Side-chain replacements in a minibinder for L-2,4-diaminobutyric acid acetyltransferase

The target is L-2,4-diaminobutyric acid acetyltransferase from Vibrio cholerae serotype O1.

Target sequence: MIYPQIMHKPALPWVFRRPTQEDGLSIHELIAQCAPLDQNSAYCNFLQSSHFQTTCLMAEQQELLVGFVSAYRKPEQQNELFIWQVAVHPSARGKGLAYQMLKHLLAREDLADITVLETTITRSNQASWRLFQKLDREQGEQGSVSTFLDETCHFEGEHDTEYLYRIPLQSSN

Starting binder sequence: GREEAERILEEAIGKLEEAGEEGPEAFFRALRQLYMELVLSILLFEVPPEDAAELLRIFRERSAEVYREAKRRREQ

Predicted structure:
Amino acid sequence: MIYPQIMHKPALPWVFRRPTQEDGLSIHELIAQCAPLDQNSAYCNFLQSSHFQTTCLMAEQQELLVGFVSAYRKPEQQNELFIWQVAVHPSARGKGLAYQMLKHLLAREDLADITVLETTITRSNQASWRLFQKLDREQGEQGSVSTFLDETCHFEGEHDTEYLYRIPLQSSN
Amino acid sequence: GREEAERILEEAIGKLEEAGEEGPEAFFRALRQLYMELVLSILLFEVPPEDAAELLRIFRERSAEVYREAKRRREQ
Repeated sequence: MIYPQIMHKPALPWVFRRPTQEDGLSIHELIAQCAPLDQNSAYCNFLQSSHFQTTCLMAEQQELLVGFVSAYRKPEQQNELFIWQVAVHPSARGKGLAYQMLKHLLAREDLADITVLETTITRSNQASWRLFQKLDREQGEQGSVSTFLDETCHFEGEHDTEYLYRIPLQSSN
Repeated sequence: GREEAERILEEAIGKLEEAGEEGPEAFFRALRQLYMELVLSILLFEVPPEDAAELLRIFRERSAEVYREAKRRREQ
């Protein structure tokens, strides 16, 4: 009995849930703390927490927002899921949270028809490359990489290139 | 529907023109952001997949034209 009141809790589990309308500001503030990520307008974050909540995911620890995935079904190919951003609070980095968020998102019953995951990654964003390469390996390593938006304009060499990473998802047996 | 998404597309092109005058880094940052905002608008306005594909193609073509024009002006 000597520890229950004075022990620091063991690392509490992450709680994964859909965002709600009340979460838009918290999401906006989390993304602002994730320096490599471009900030969305607050309006976009409110849309993600209301109209698109079924394809977005929050991760909480001790009721604090520590992670967020924004995603949408591609309007031109609705069985394909595009991951817009994966945000992890600095205090939660290095613990596999980003990958667990993707797994929980893809495990949702209403997303069972998704057959391809896509995302964009800047050349220099090594954390994102490691994350999606891990997912690709677990999905059979059938992913492909091409330039994003640049192919129509042939901009090579003028900016930190944005790559499109397209990952076919394995269907369950 | 489609009409609302077309208005968002026109606004996005105007913002890209402004970003193009600031240089290539500003342009490509804006391009990615505005592309995603257009996609979200297409979804919000429930634009059918065929029209969505066309609007996204138009955005790519027009954004490429904006970039080429801005680059030409910088090189003059």

All structures here are computer models, and every binding outcome is predicted from them rather than measured.

1. Q: A64N puts an amide on binder helix 3, where alanine touches target C153. Is this variant predicted to bind less or more avidly than the reference, meaning the best design so far (here, the starting binder)? A: About equally avidly, so the reference stays. The asparagine only grazes target L149 and T152, and the lost C153 contact seems to matter little.

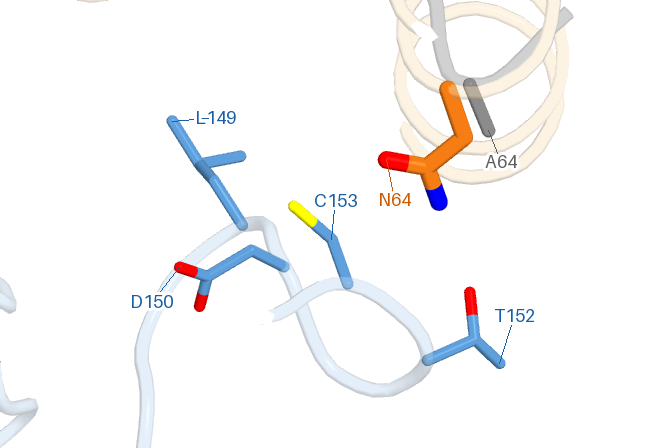
A64N beside target L149, D150, T152 and C153, with the old side chain gray, the new one orange and target residues blue. The close-ups each come from a single predicted structure, whose polar contacts are dashed; the text follows the consensus of the predictions, so the two can differ.

2. Q: E37D shortens an acidic residue on binder helix 2 that has no lasting target contact. Is the predicted effect on affinity positive, negative, or null? A: Essentially null, and E37 stays. Aspartate does not engage the target either, which probably explains the result. Elsewhere, binder L31 reaches target T152 and binder R60 reaches target E151, while binder F28 leaves target H159.

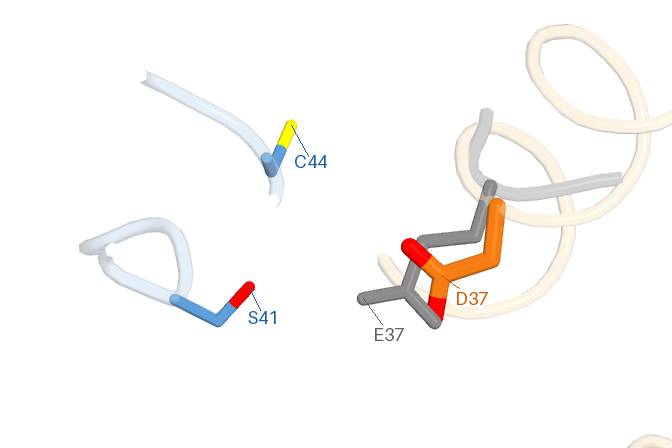
E37D with target S41 and C44.

3. Q: L43V trims a leucine on binder helix 2 that rests against target F52, Y72 and P75. Does the variant gain or lose predicted affinity? A: Neither; it is roughly conserved, and L43 stays. Valine gives up Y72 but keeps F52 and P75, suggesting that a smaller nonpolar group can serve this patch.

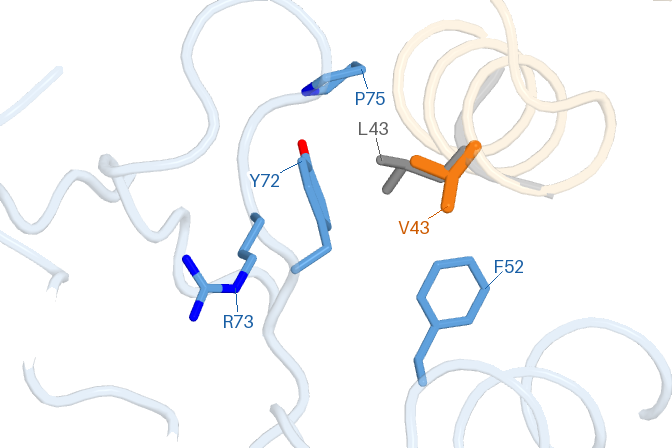
L43V with target F52, Y72 and P75.

4. Q: R29H replaces an arginine on binder helix 2 that just brushes target D38. Is the variant expected to bind less or more avidly? A: About equally avidly, so R29 remains. Histidine finds no stable partner, while binder R60 trades its contact with target L149 for a salt bridge to target E151. The faint D38 contact appears dispensable.

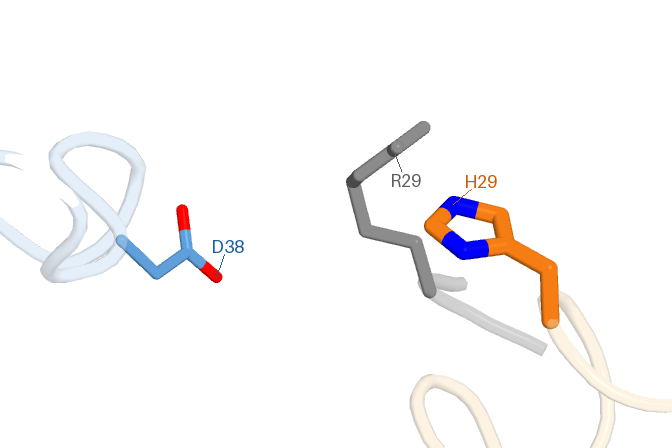
R29H with target D38.

5. Q: M36H puts an imidazole ring on binder helix 2, where methionine lies against target strand residues Y72 and W84. Is the computed effect on affinity positive, negative, or null? A: Positive, and this variant becomes the reference. Histidine keeps both contacts, adds target F82 and hydrogen-bonds to Y72. Binder L40 now touches that tyrosine too. A flat, polar ring probably suits this aromatic cluster because it can fit against the rings while giving the tyrosine a hydrogen-bond partner.

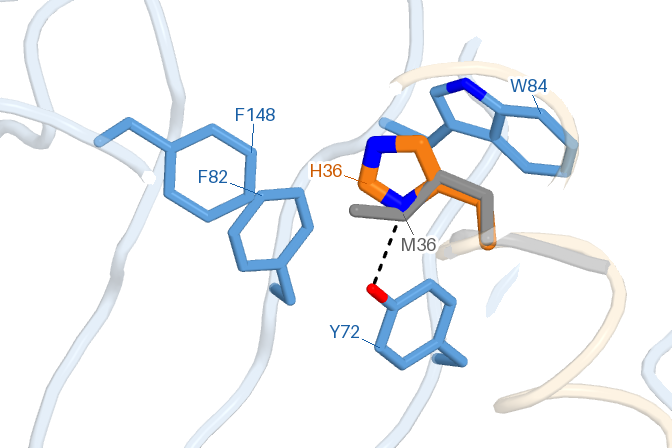
M36H with target Y72, F82 and W84.

6. Q: F28P places proline on binder helix 2, where the reference's phenylalanine contacts target loop residue E158. Does the variant gain or lose modelled affinity? A: Neither to any clear degree, and F28 is kept. Proline meets target H159 instead. It often disturbs helices, and the contacts do not explain why it is tolerated here.

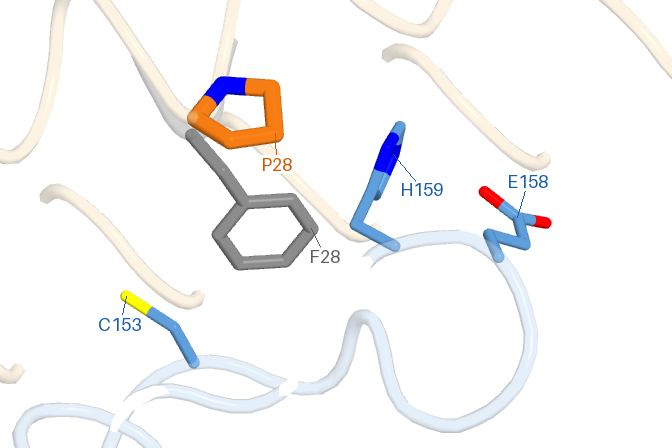
F28P with target C153, E158 and H159.

7. Q: A64S adds a hydroxyl to the alanine on binder helix 3, which now touches target T152 and C153. Is binding predicted to be less or more avid? A: About equally avid, leaving the reference unchanged. Serine keeps only T152, and binder R60 loses its own contact with that residue. As with asparagine, the result suggests that position 64 contributes little.

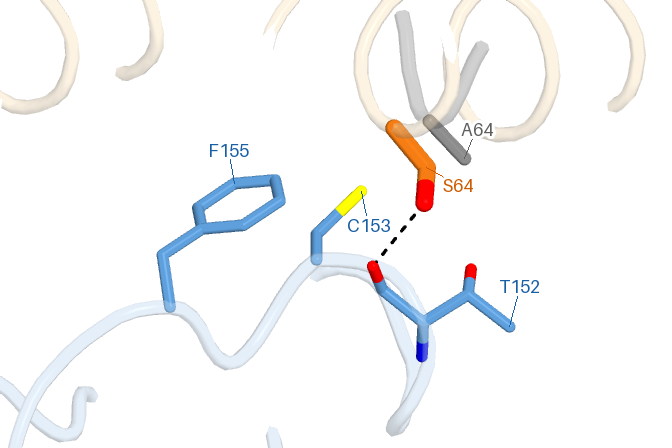
A64S with target T152, C153 and F155.

8. Q: R60M removes a positive charge from binder helix 3, where arginine leans on target L149 and T152. Is the predicted effect on affinity positive, negative, or null? A: Close to null, so R60 stays. Methionine only skims target F148 and L149. Binder R32 loses its salt bridge to target E162, and binder Y35 and A64 lose target L149 and T152, respectively. The contacts do not show why these losses cost so little.

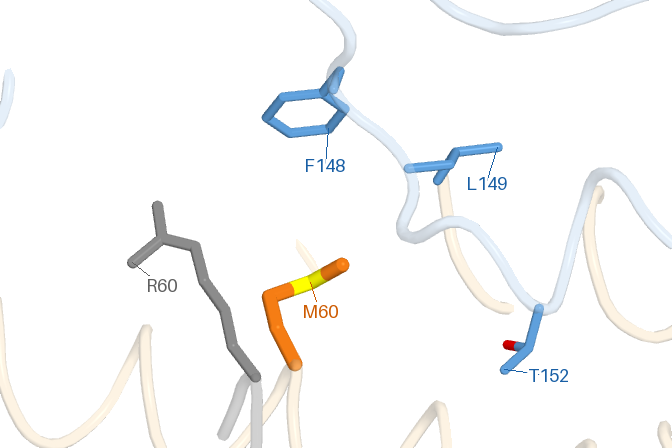
R60M with target F148, L149 and T152.

9. Q: L40M puts a longer, unbranched side chain on binder helix 2, where leucine meets target F52, Y72 and W84. Is predicted affinity gained or lost? A: Neither; it is about level, and L40 remains. Methionine keeps F52 and W84, drops Y72 and reaches target C44 and L47. One set of nonpolar contacts seems to stand in for another.

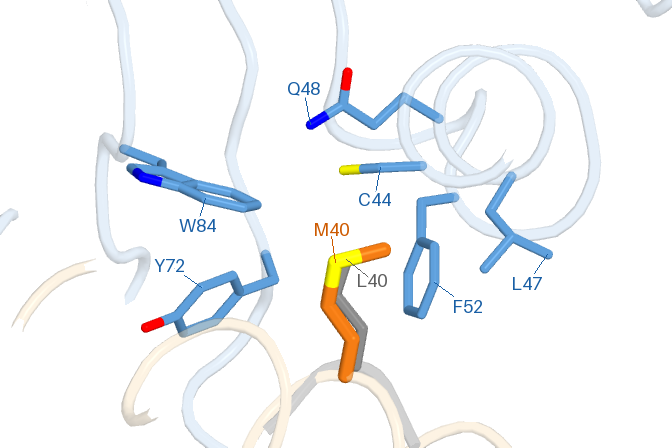
L40M with target C44, L47, F52, Y72 and W84.

10. Q: V39A shrinks a valine on binder helix 2 that sits against target Y72 and P75. Is the variant predicted to bind less or more avidly than the reference? A: More avidly, making M36H/V39A the new reference. Alanine keeps both partners. Binder A52 gains contact with target E76, while binder R60 loses target T152. The smaller side chain may let the binder settle closer to the target loop carrying P75 and E76, and alanine also favors a helix more than valine does.

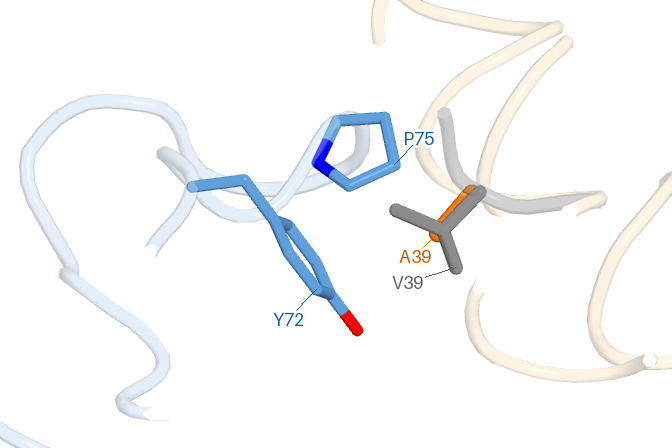
V39A with target Y72 and P75.

11. Q: A52Y brings a phenol ring to binder helix 3, where alanine contacts target P75 and E76. Is the modelled effect on affinity positive, negative, or null? A: Strongly negative, so A52 stays. Tyrosine touches the same residues, but binder P49 loses target E76. There is probably too little room for the ring, which may push this part of the helix away from the target loop.

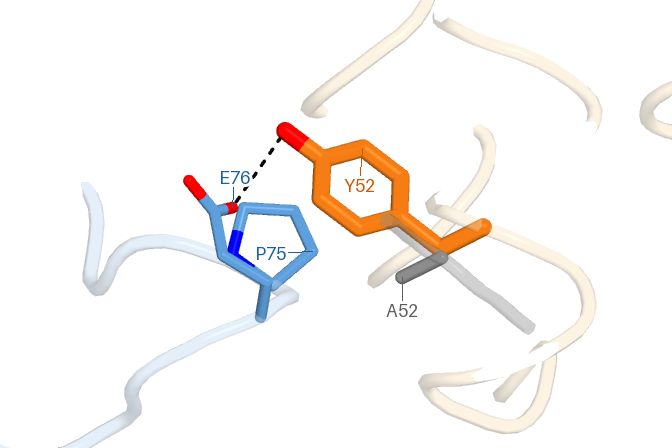
A52Y with target P75 and E76.

12. Q: F28Q swaps a ring for an amide on binder helix 2, where phenylalanine now lies against target F155 and H159. Does the variant gain or lose predicted affinity? A: Neither; it is largely conserved, and the reference stands. Glutamine keeps F155, loses H159 and hydrogen-bonds to the backbone of target D160. Together with the proline variant, this suggests that position 28 does not need an aromatic ring.

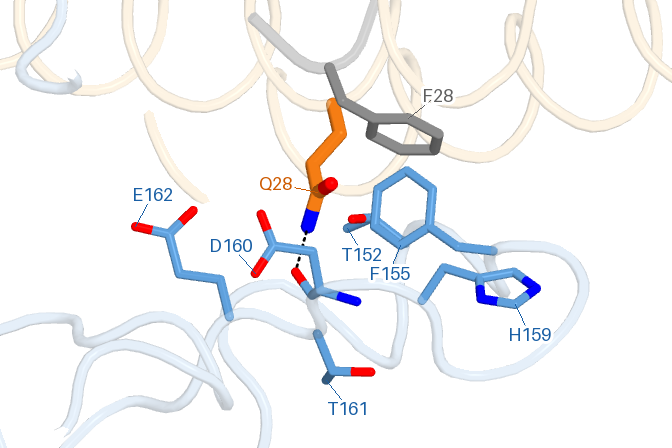
F28Q with target F155, H159 and D160.

13. Q: Y67R replaces a tyrosine on binder helix 3 that touches target F155 and hydrogen-bonds to target E158. Is binding expected to be less or more avid? A: About equally avid, and Y67 is retained. Arginine makes only glancing contact with target T152, H154, F155 and E156. Binder K71 gains a salt bridge to E156, which may offset the lost tyrosine interactions.

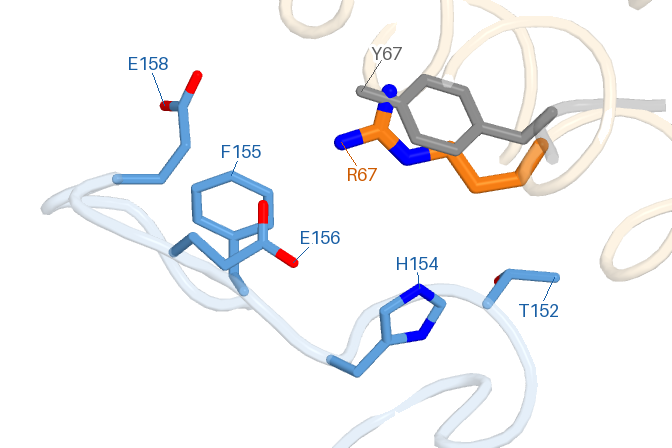
Y67R with target H154, F155, E156 and E158.

14. Q: S63T adds a methyl group to a serine on binder helix 3 with no consistent target partner. Is the computed effect on affinity positive, negative, or null? A: Effectively null, so S63 stays. Threonine just reaches target C153, probably too lightly to matter.

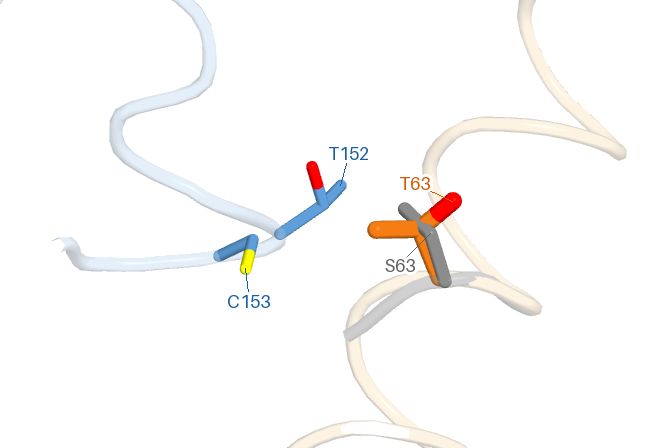
S63T with target T152 and C153.

15. Q: L43D puts a carboxylate on binder helix 2, where leucine contacts target F52, Y72 and P75. Does the variant gain or lose predicted affinity? A: It loses predicted affinity, and L43 is kept. Aspartate holds only F52. Since valine gives up Y72 without a clear penalty in an earlier reference, the likelier causes are the loss of P75 and the cost of placing a charge against a nonpolar patch.

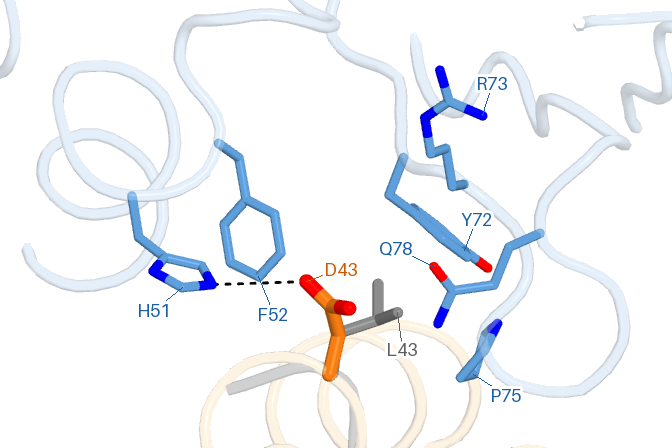
L43D with target F52, Y72 and P75.

The best design overall is M36H/V39A. It is predicted to bind far better than the starting binder, and its interface is modelled with confidence.

Final binder sequence: GREEAERILEEAIGKLEEAGEEGPEAFFRALRQLYHELALSILLFEVPPEDAAELLRIFRERSAEVYREAKRRREQ

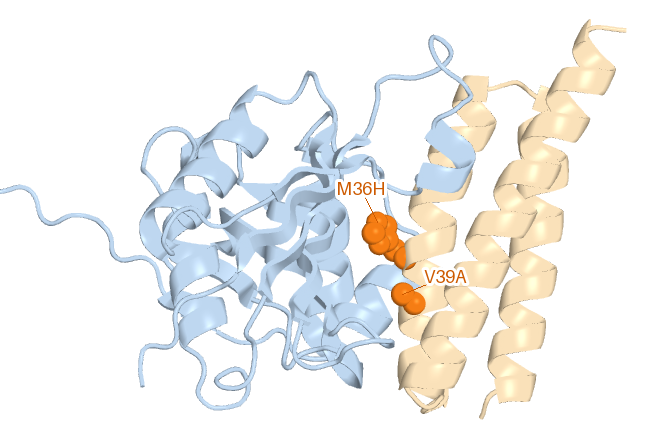
The whole final complex, with the target pale blue, the binder pale orange and the M36H/V39A side chains as orange spheres.

The predictions favor a binder whose helix 2 covers the target's F52, Y72, P75, F82 and W84. At binder position 36 they prefer histidine to methionine, apparently because it combines ring contacts with a hydrogen bond to target Y72. Binder positions 40 and 43 suit nonpolar side chains, with some freedom of shape: leucine or methionine at 40, and leucine or valine at 43. Beside target P75, small side chains do best, with alanine favored at both binder positions 39 and 52.

The final model also has salt bridges from binder R32 to target D38 and E162 and from binder K71 to target E158, while binder L31 and Y35 lie against target L149. None of these binder residues is replaced in any variant, so their importance remains open. The replacements at binder positions 28, 29, 37, 60, 63, 64 and 67 leave predicted affinity about where it is, even when contacts change. What the predictions advise against is a bulky ring at binder position 52 and a negative charge at position 43.